# Replacements in a nanobody modelled against arsenate reductase

The starting design was a 124-residue nanobody (VHH), modelled with its three CDR loops resting on arsenate reductase from *Bergeyella zoohelcum*. None of the binders was made or assayed, so all structures and binding effects are computed predictions.

Target sequence: MLRIYHNNRCSKSRAAKEALTLCNMPFETVEYLNTPLTAEQIKTLFRKMNGVTVRDLCREKLSETATDEEIFQFLAENPKALQRPIVEYGDKAIIGRPTELVEDFLKQISNE

Starting nanobody: QVQLQESGGGLEQAGDSLRLSCAASGLTSNRFIIGWFRQAPGKEREFVAYIIWSNGYTYYTNSVKGRFTISRDNAKNTVYLQMNSLKPEDTAVYYCARVRLYRDPENPSEYDYWGQGTQVTVSS

Co-folded model of the target and the binder:
């Protein structure tokens, strides 16, 4: 199931959603500012990502000593700090910034 | 520690070509973007082009599309900016810079490492 974690006020998130629409694959939109993700849900998304650090998930400057667990909890409590968009398909996910990464991801999953 | 050093700037005539190099050291992953920016006298630093290191995808500002090509040499940890069909409006100090993936690579304030710059001057 293709899913986008979306913030419509973010230009990169809008661009990613448009790319998903144009590829004609059905997808679900999660408006994570309206229904915040839990720390466990954010960890699950992170485990689907390749080459991403936990700090990459956060838009805001974090303490240099913040642990991964503290960052997951912070993002759950502060959903505006979550980096967006996130695009998920099955057991894979990416941070869709810049938008070329979304296009690459959609190309890869359409060939599977 | 990431360090970037530009080279290849010079004085050219309109219509000529020039290739800039950005030698990088201290790169510990492939999850970054190298961007070229330029700053003309009295103007703000503006985005020119970037390349995503891991997959080689490129992006250009509209005014250089079709004239400039950004590329990389993985073995030399070097990024190139090939500038063809130069115009006097291309006169500027050119900077390469590095940002972690998942930031906004067109925005210079997002970049965490910068080179010292190389001057390109294009006479009419």
């Amino acid at each position: 199931m293709l899913r986008i974690y979306h913030n419509n006020r973010c230009s990169k998130s809008r661009a990613a959603k448009e790319a998903l629409t144009l590829c004609n694959m059905p997808f679900e939109t999660v408006e994570y500012l309206n229904t915040p993700l839990t720390a466990e849900q954010i960890k699950t998304l992170f485990r689907k990502m390749n080459g991403v650090t936990v700090r990459d998930l956060c838009r805001e400057k974090l303490s240099e000593t913040a642990t991964d667990e503290e960052i997951f909890q912070f993002l759950a409590e502060n959903p505006k700090a979550l980096q967006r968009p996130i695009v998920e398909y099955g057991d894979k996910a990416i941070i869709g910034r810049p938008t070329e990464l979304v296009e690459d991801f959609l190309k890869q999953i359409s060939n599977e | 520690q990431v360090q970037l050093q530009e080279s290849g700037g010079g004085l050219e005539q309109a219509g000529d070509s020039l290739r800039l190099s950005c030698a990088a050291s201290g790169l510990t992953s492939n999850r970054f973007i190298i961007g070229w920016f330029r700053q003309a006298p009295g103007k703000e630093r503006e985005f020119v082009a970037y390349i995503i290191w891991s997959n080689g995808y490129t992006y250009y500002t509209n005014s250089v599309k079709g004239r400039f090509t950004i590329s990389r040499d993985n073995a030399k940890n070097t990024v190139y900016l090939q500038m063809n069909s130069l115009k006097p409006e291309d006169t500027a100090v050119y900077y390469c810079a590095r940002v972690r993936l998942y930031r906004d690579p067109e925005n210079p304030s997002e970049y965490d490492y910068w080179g010292q710059g190389t001057q390109v001057t294009v006479s009419s």

Residues are numbered sequentially along each chain, without an antibody numbering scheme. In CDR1, R31 lay against target G51 and I33 against target P98. CDR2 covered target P98, E100 and D104 with Y50, I52 and Y57. In CDR3, R100 formed a salt bridge with target D56, binder L101 met the target's own L101, and Y102 sat among target V52, D56, I95 and L101.

All replacements were in the binder. Each variant was built from and compared with the reference, the best design up to that point.

## 1. Y102→R/R103→H

Besides its side-chain packing, Y102 made backbone hydrogen bonds with target Q83 and R97, while R103 only grazed target C58, Q83 and R97. Replacing both was expected to weaken the complex greatly. No reliable pose emerged, perhaps because a charged chain stood in poorly for a ring beside hydrophobic residues.

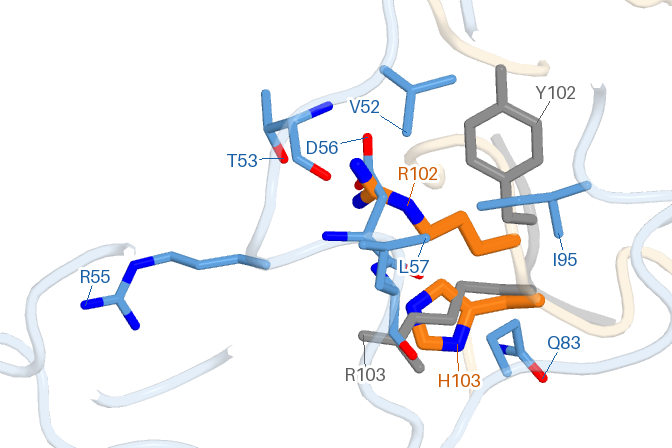
Y102→R/R103→H laid onto the reference pose near target V52, D56, Q83 and I95, with old side chains gray, new ones orange and target residues blue. Here and below, any dashes link polar atoms that lie close in one sampled model; the text follows the consensus of the predictions, so the two can differ.

## 2. R103→N/E106→D

Both CDR3 residues were peripheral, R103 near target C58, Q83 and R97, and E106 near target K12. With these replacements, the complex was predicted to form about as readily. N103 made no lasting contact, and D106 still brushed K12. Binder R100 lost its salt bridge, and Y102 lost its bond to Q83 but rearranged against R97. Neither original side chain appeared essential.

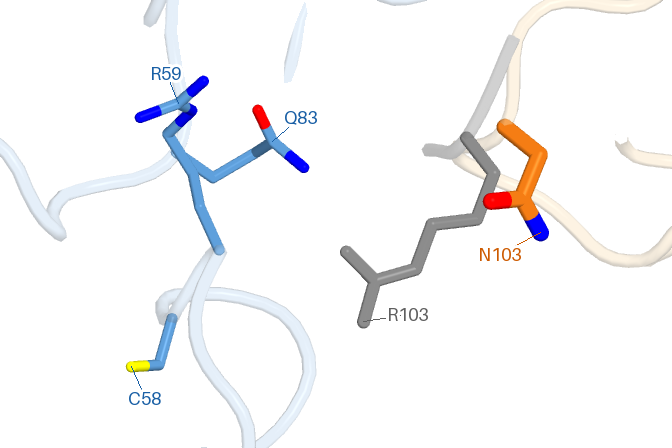
R103→N beside target C58, R59 and Q83.

## 3. Y50→R/L101→F

Y50 in CDR2 lay on target P98 and hydrogen-bonded to target E100, while binder L101 touched target L101. Introducing the pair gave much looser predicted binding. The variant could not be placed with confidence, and either the lost tyrosine or the bulkier residue at 101 might have been responsible.

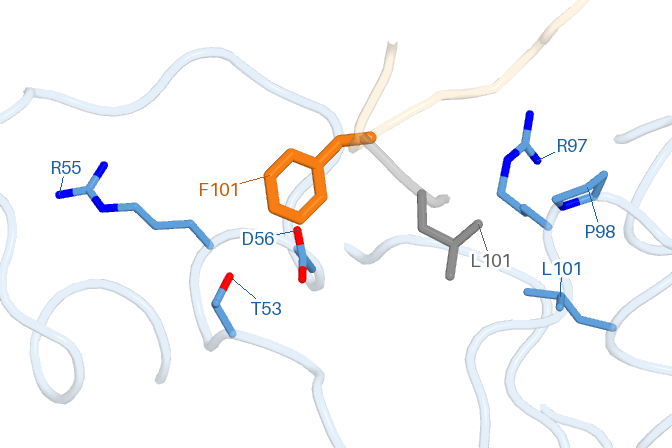
L101→F laid onto the reference pose near target D56, R97, P98 and L101.

## 4. Y102→W/E106→T

This variant enlarged the ring lying among target V52, D56, I95 and L101, and removed the acid that skirted target K12. The complex was expected to be much weaker. Its pose was uncertain, leaving no contacts to show whether either replacement or their combination was at fault.

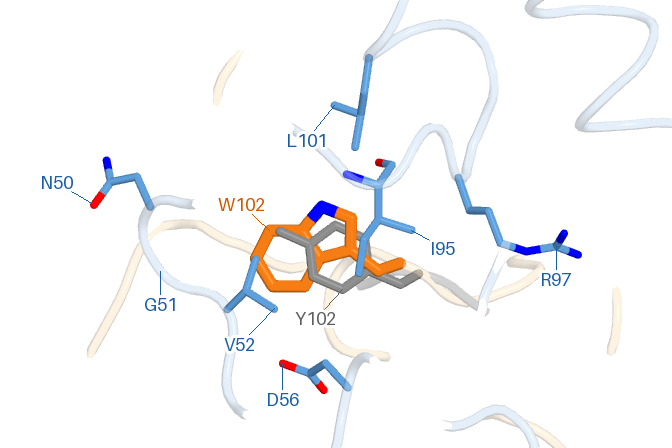
Y102→W among target V52, D56, I95 and L101.

## 5. Y102→D/R103→V

Here the tyrosine against target V52, D56 and I95 became an acid, and the arginine loosely adjoining target Q83 and R97 became a valine. The complex was predicted to form less readily. No dependable pose was found. Aspartate would plausibly cover little of the hydrophobic surface and be repelled by D56.

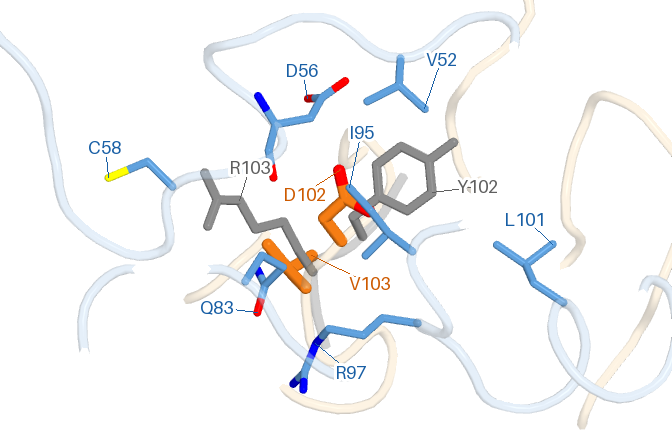
Y102→D/R103→V laid onto the reference pose near target V52, D56, Q83 and I95.

## 6. Y57→S/Y102→R

Y57 in CDR2 rested on target E100 and D104, and Y102 on the patch around target V52 and I95. Modelled binding became far looser when both were replaced. The binder had no settled placement, possibly because it had given up an aromatic surface on each side of the interface.

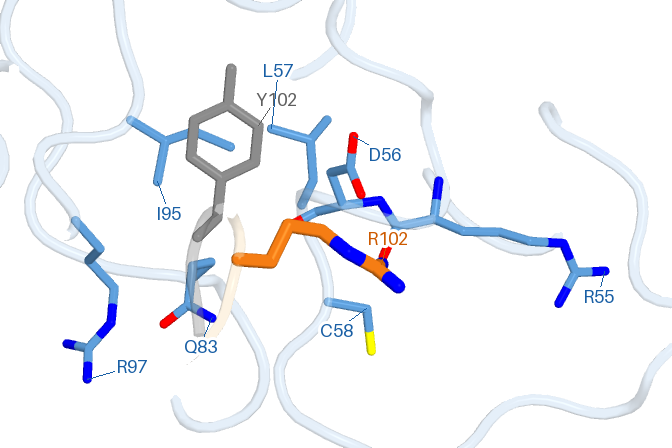
Y102→R laid onto the reference pose near target D56, Q83, I95 and R97.

## 7. R31→N/Y102→W

R31 leaned on target G51, close to the patch occupied by Y102. This pair was expected to strengthen the complex, and the variant became the reference.

N31 hydrogen-bonded to the backbone of G51. W102 kept the backbone bonds to target Q83 and R97 and the packing against V52, D56 and I95, while trading target L101 for G51. The broad indole probably suited this surface, but its poor showing in variant 4 suggested that the accompanying replacement mattered.

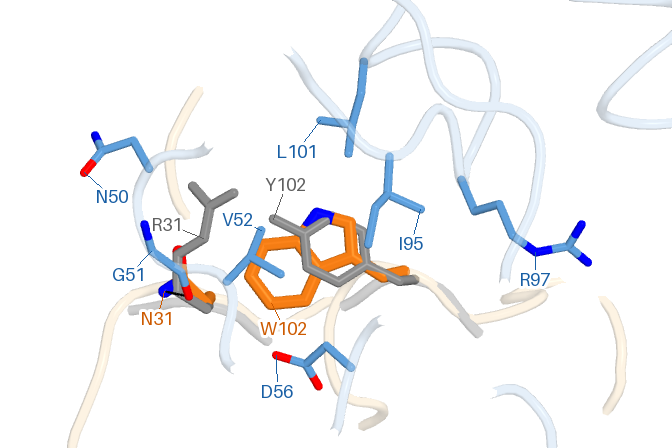
R31→N/Y102→W beside target G51, V52, D56 and I95.

## 8. W102→N/R103→Q

W102 covered target G51, V52, D56 and I95, whereas R103 made only glancing contacts, including target D56 and R97. With amides at both positions, the complex was predicted to form far less readily. The pose was unreliable. Since position 103 had tolerated an amide in variant 2, loss of the ring was the likelier cause.

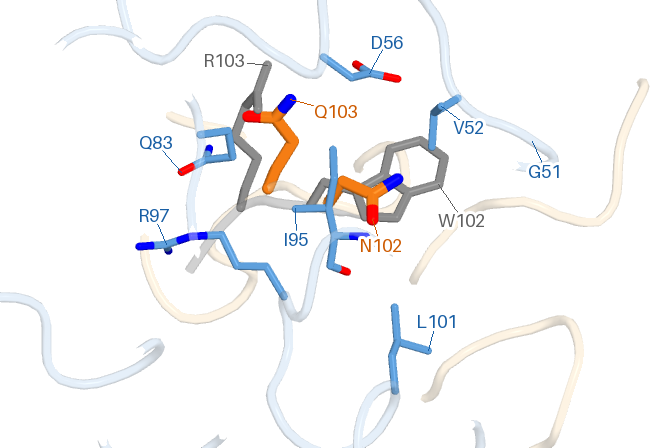
W102→N/R103→Q near target V52, D56, Q83 and I95.

## 9. T58→I/D104→K

T58 in CDR2 just reached target E100, and binder D104 in CDR3 lay at the edge of target K12 and R97. Introducing these replacements loosened predicted binding greatly. No pose was trustworthy. A lysine facing basic residues might have been repelled, although the isoleucine was not tested separately.

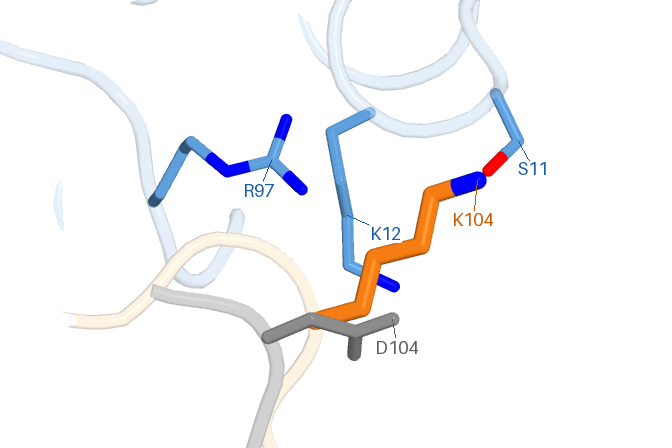
D104→K laid onto the reference pose near target S11, K12 and R97.

## 10. I33→L/Y59→S

I33 sat against target P98, and Y59 in CDR2 scarcely met target E100. The replacements were expected to strengthen the complex, and both entered the reference. L33 and S59 kept much the same contacts, while binder R103 gained a backbone hydrogen bond to target R97. Leucine's different branching may have let the loops settle more closely, though the serine could also have contributed.

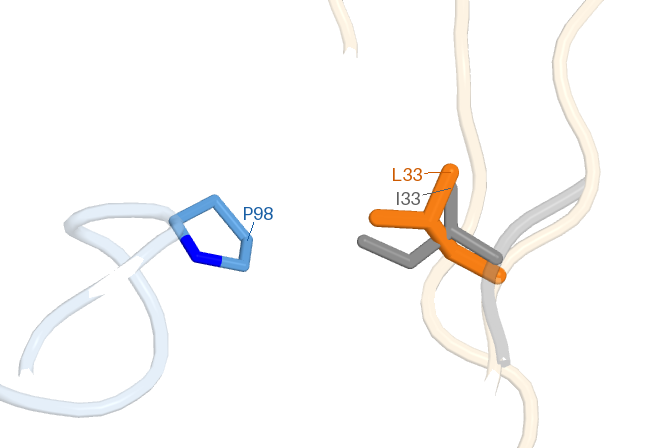
I33→L against target P98.

## 11. I52→L/P105→F

I52 in CDR2 touched target P98 and L101, and P105 in CDR3 also met P98. After this exchange, the complex was predicted to form much less readily.

L52 retained its contacts, and F105 reached target R97 as well as P98. Elsewhere, binder Y50 lost its packing on target E100, Y57 its packing on target D104, and binder D104 a salt bridge with target K12. Extra bulk around P98 may have displaced the neighbouring residues.

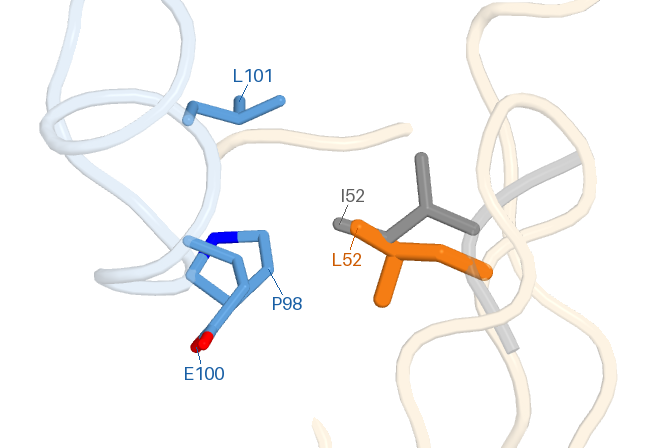
I52→L near target P98, E100 and L101.

## 12. I52→H/N55→I

Within CDR2, I52 bridged target P98 and L101, while N55 lightly touched target L101 and D104. The pair gave far looser modelled binding. H52 left P98 and only grazed L101, and I55 remained marginal. Binder Y50 also stopped packing against target E100, and P105 against P98. Together with variant 11, this suggested that isoleucine's shape suited position 52, although neither variant isolated it.

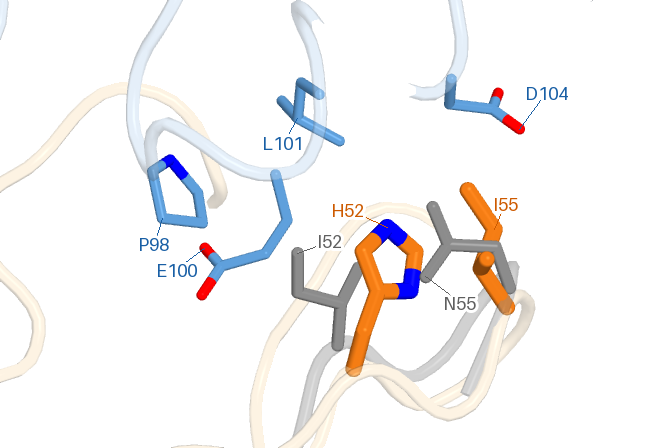
I52→H/N55→I near target P98, L101 and D104.

## 13. V99→I/P105→A

In CDR3, V99 had no persistent target contact, and P105 rested on target P98. The replacements were expected to strengthen the complex, and both were carried forward. Neither new residue touched the target steadily, and the bonds from binder R103 to target R97 and binder D104 to target K12 disappeared. The contacts did not explain the gain, which may have arisen within the loop.

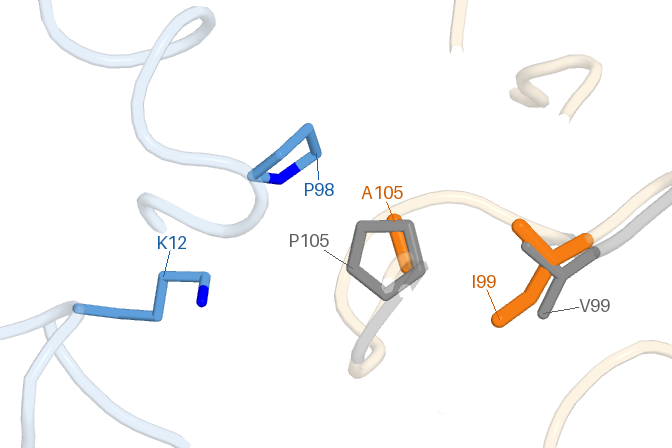
V99→I/P105→A with target K12 and P98.

## 14. Y50→R/Y57→V

Y50 lay across target P98 and E100, hydrogen-bonding to the latter, and Y57 covered target E100 and D104. With both replaced, the complex was predicted to form far less readily. R50 kept P98 and made a salt bridge with E100, but V57 no longer reached D104, and binder I52 lost target L101. Charge pairing apparently could not make up for the packing of the rings.

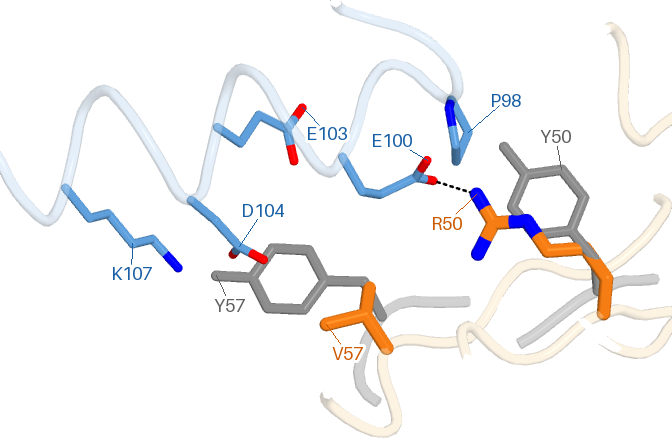
Y50→R/Y57→V beside target P98, E100 and D104.

## 15. Y50→N/E106→W

This variant shortened the residue spanning target P98 and E100 and put a large ring in place of the glutamate bordering target K12. Predicted binding was much looser. No convincing pose remained. Asparagine may have been too short to do the tyrosine's work, but the lost acid was also suspect, as in variant 4.

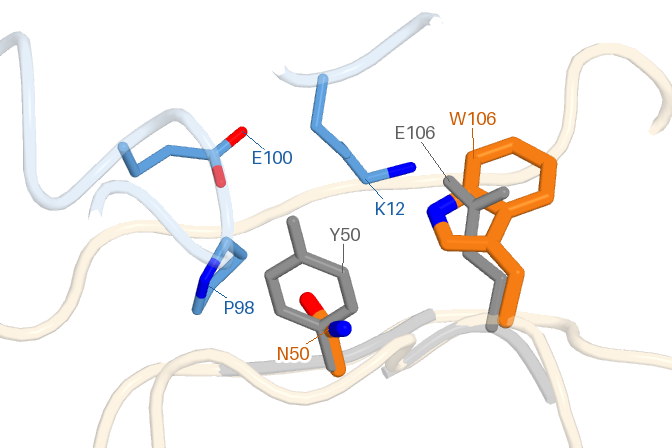
Y50→N/E106→W laid onto the reference pose near target K12, P98 and E100.

## 16. N31→R/L33→I

N31 by now only skimmed target G51, and L33 lay on target P98. Restoring the starting residues was expected to weaken the complex considerably. Yet R31 packed against G51, I33 against P98, and binder E106 gained a salt bridge with target K12. These contacts did not account for the loss, though the result supported keeping the two CDR1 replacements as a pair.

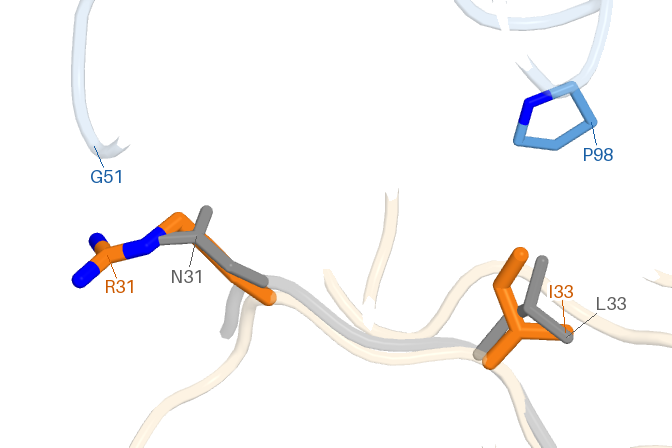
N31→R/L33→I beside target G51 and P98.

## 17. Y50→H/W102→D

Y50 engaged target P98 and E100, and W102 the surface from target G51 to I95. The altered binder was predicted to form its complex far less readily. Its placement was unresolved. As in variant 5, an aspartate near target D56 was probably a poor substitute for a ring, and the histidine's share was unknown.

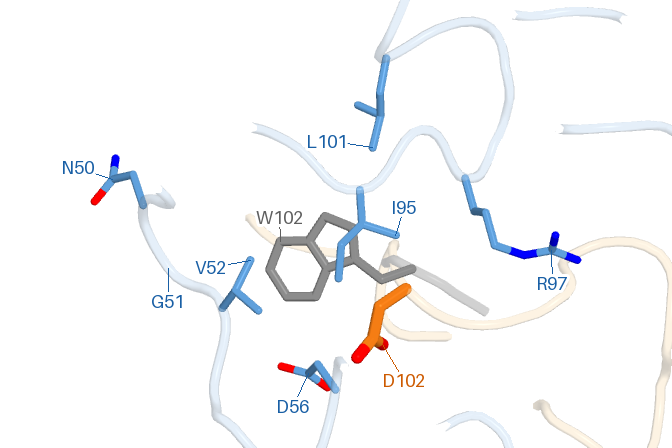
W102→D laid onto the reference pose near target V52, D56 and I95.

## 18. N31→D/N55→L

N31 was in faint contact with target G51, while N55 now lay against target D104. Introducing the pair tightened predicted binding, and the variant became the reference. D31 and L55 kept those contacts, and binder R103 regained its backbone hydrogen bond to target R97. Leucine may have offered a better packing surface at the target helix, but its effect could not be separated from the aspartate's.

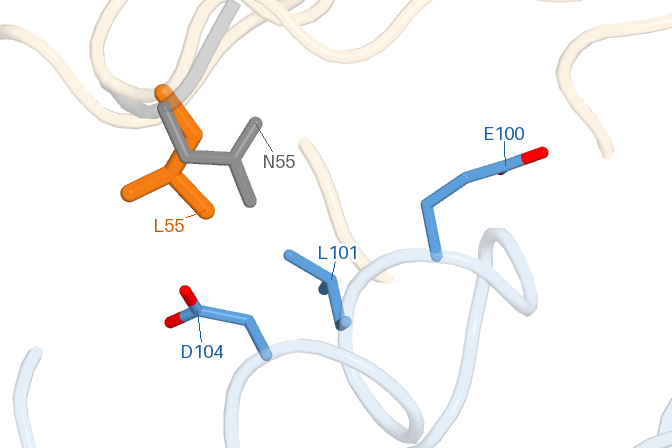
N55→L near target E100, L101 and D104.

## 19. Y57→N/R100→K

Y57 lay on target E100 and D104 and hydrogen-bonded to D104. R100 packed against target D56, formed a salt bridge with it, and bonded to the backbone of target G51. The replacements were expected to weaken the complex. N57 retained only E100, and K100 only the salt bridge. Asparagine probably lacked the reach, and lysine the flat guanidinium group that can serve several partners.

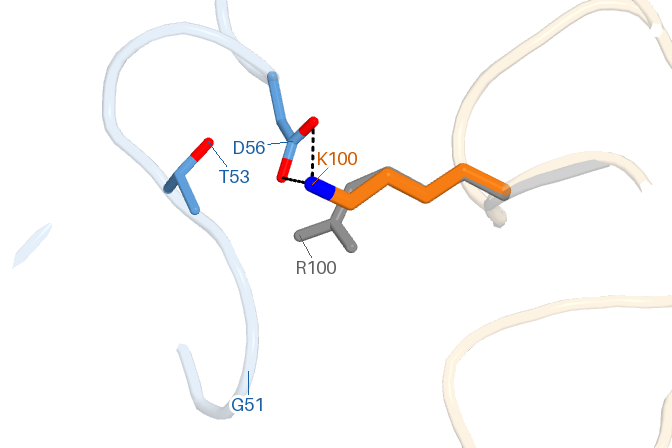
R100→K beside target G51, T53 and D56.

## The resulting design and the target's preferences

The best design was variant 18, which carried R31→D/I33→L/N55→L/Y59→S/V99→I/Y102→W/P105→A. It had a confidently modelled interface and was predicted to bind far better than the start.

Final nanobody: QVQLQESGGGLEQAGDSLRLSCAASGLTSNDFLIGWFRQAPGKEREFVAYIIWSLGYTSYTNSVKGRFTISRDNAKNTVYLQMNSLKPEDTAVYYCARIRLWRDAENPSEYDYWGQGTQVTVSS

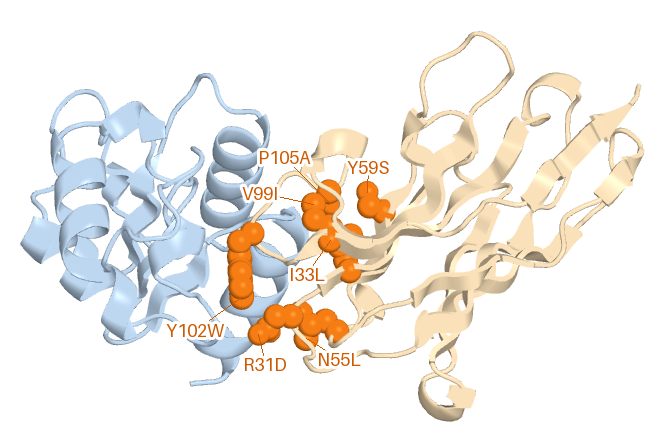
The final complex, with the target pale blue, the binder pale orange and side chains differing from the start as orange spheres.

Since replacements came in pairs, the preferences of individual positions remain inferences. The predictions favored a large aromatic at binder position 102, covering target G51, V52, D56 and I95 while its backbone bonded to Q83 and R97. Arginines at binder 100 and 103 complemented target D56, although 103 had earlier tolerated asparagine.

Around target P98, the models favored binder L33, I52 and Y50, with Y50, Y57 and L55 extending the interface along target E100 and D104. They also favored a short polar or acidic residue at binder 31, a small one at 105, and acids at 104 and 106 near target K12. The changes to avoid, on these predictions, were charged or small polar residues at 102, loss of the tyrosines at 50 and 57 even for a salt bridge, and added bulk beside target P98.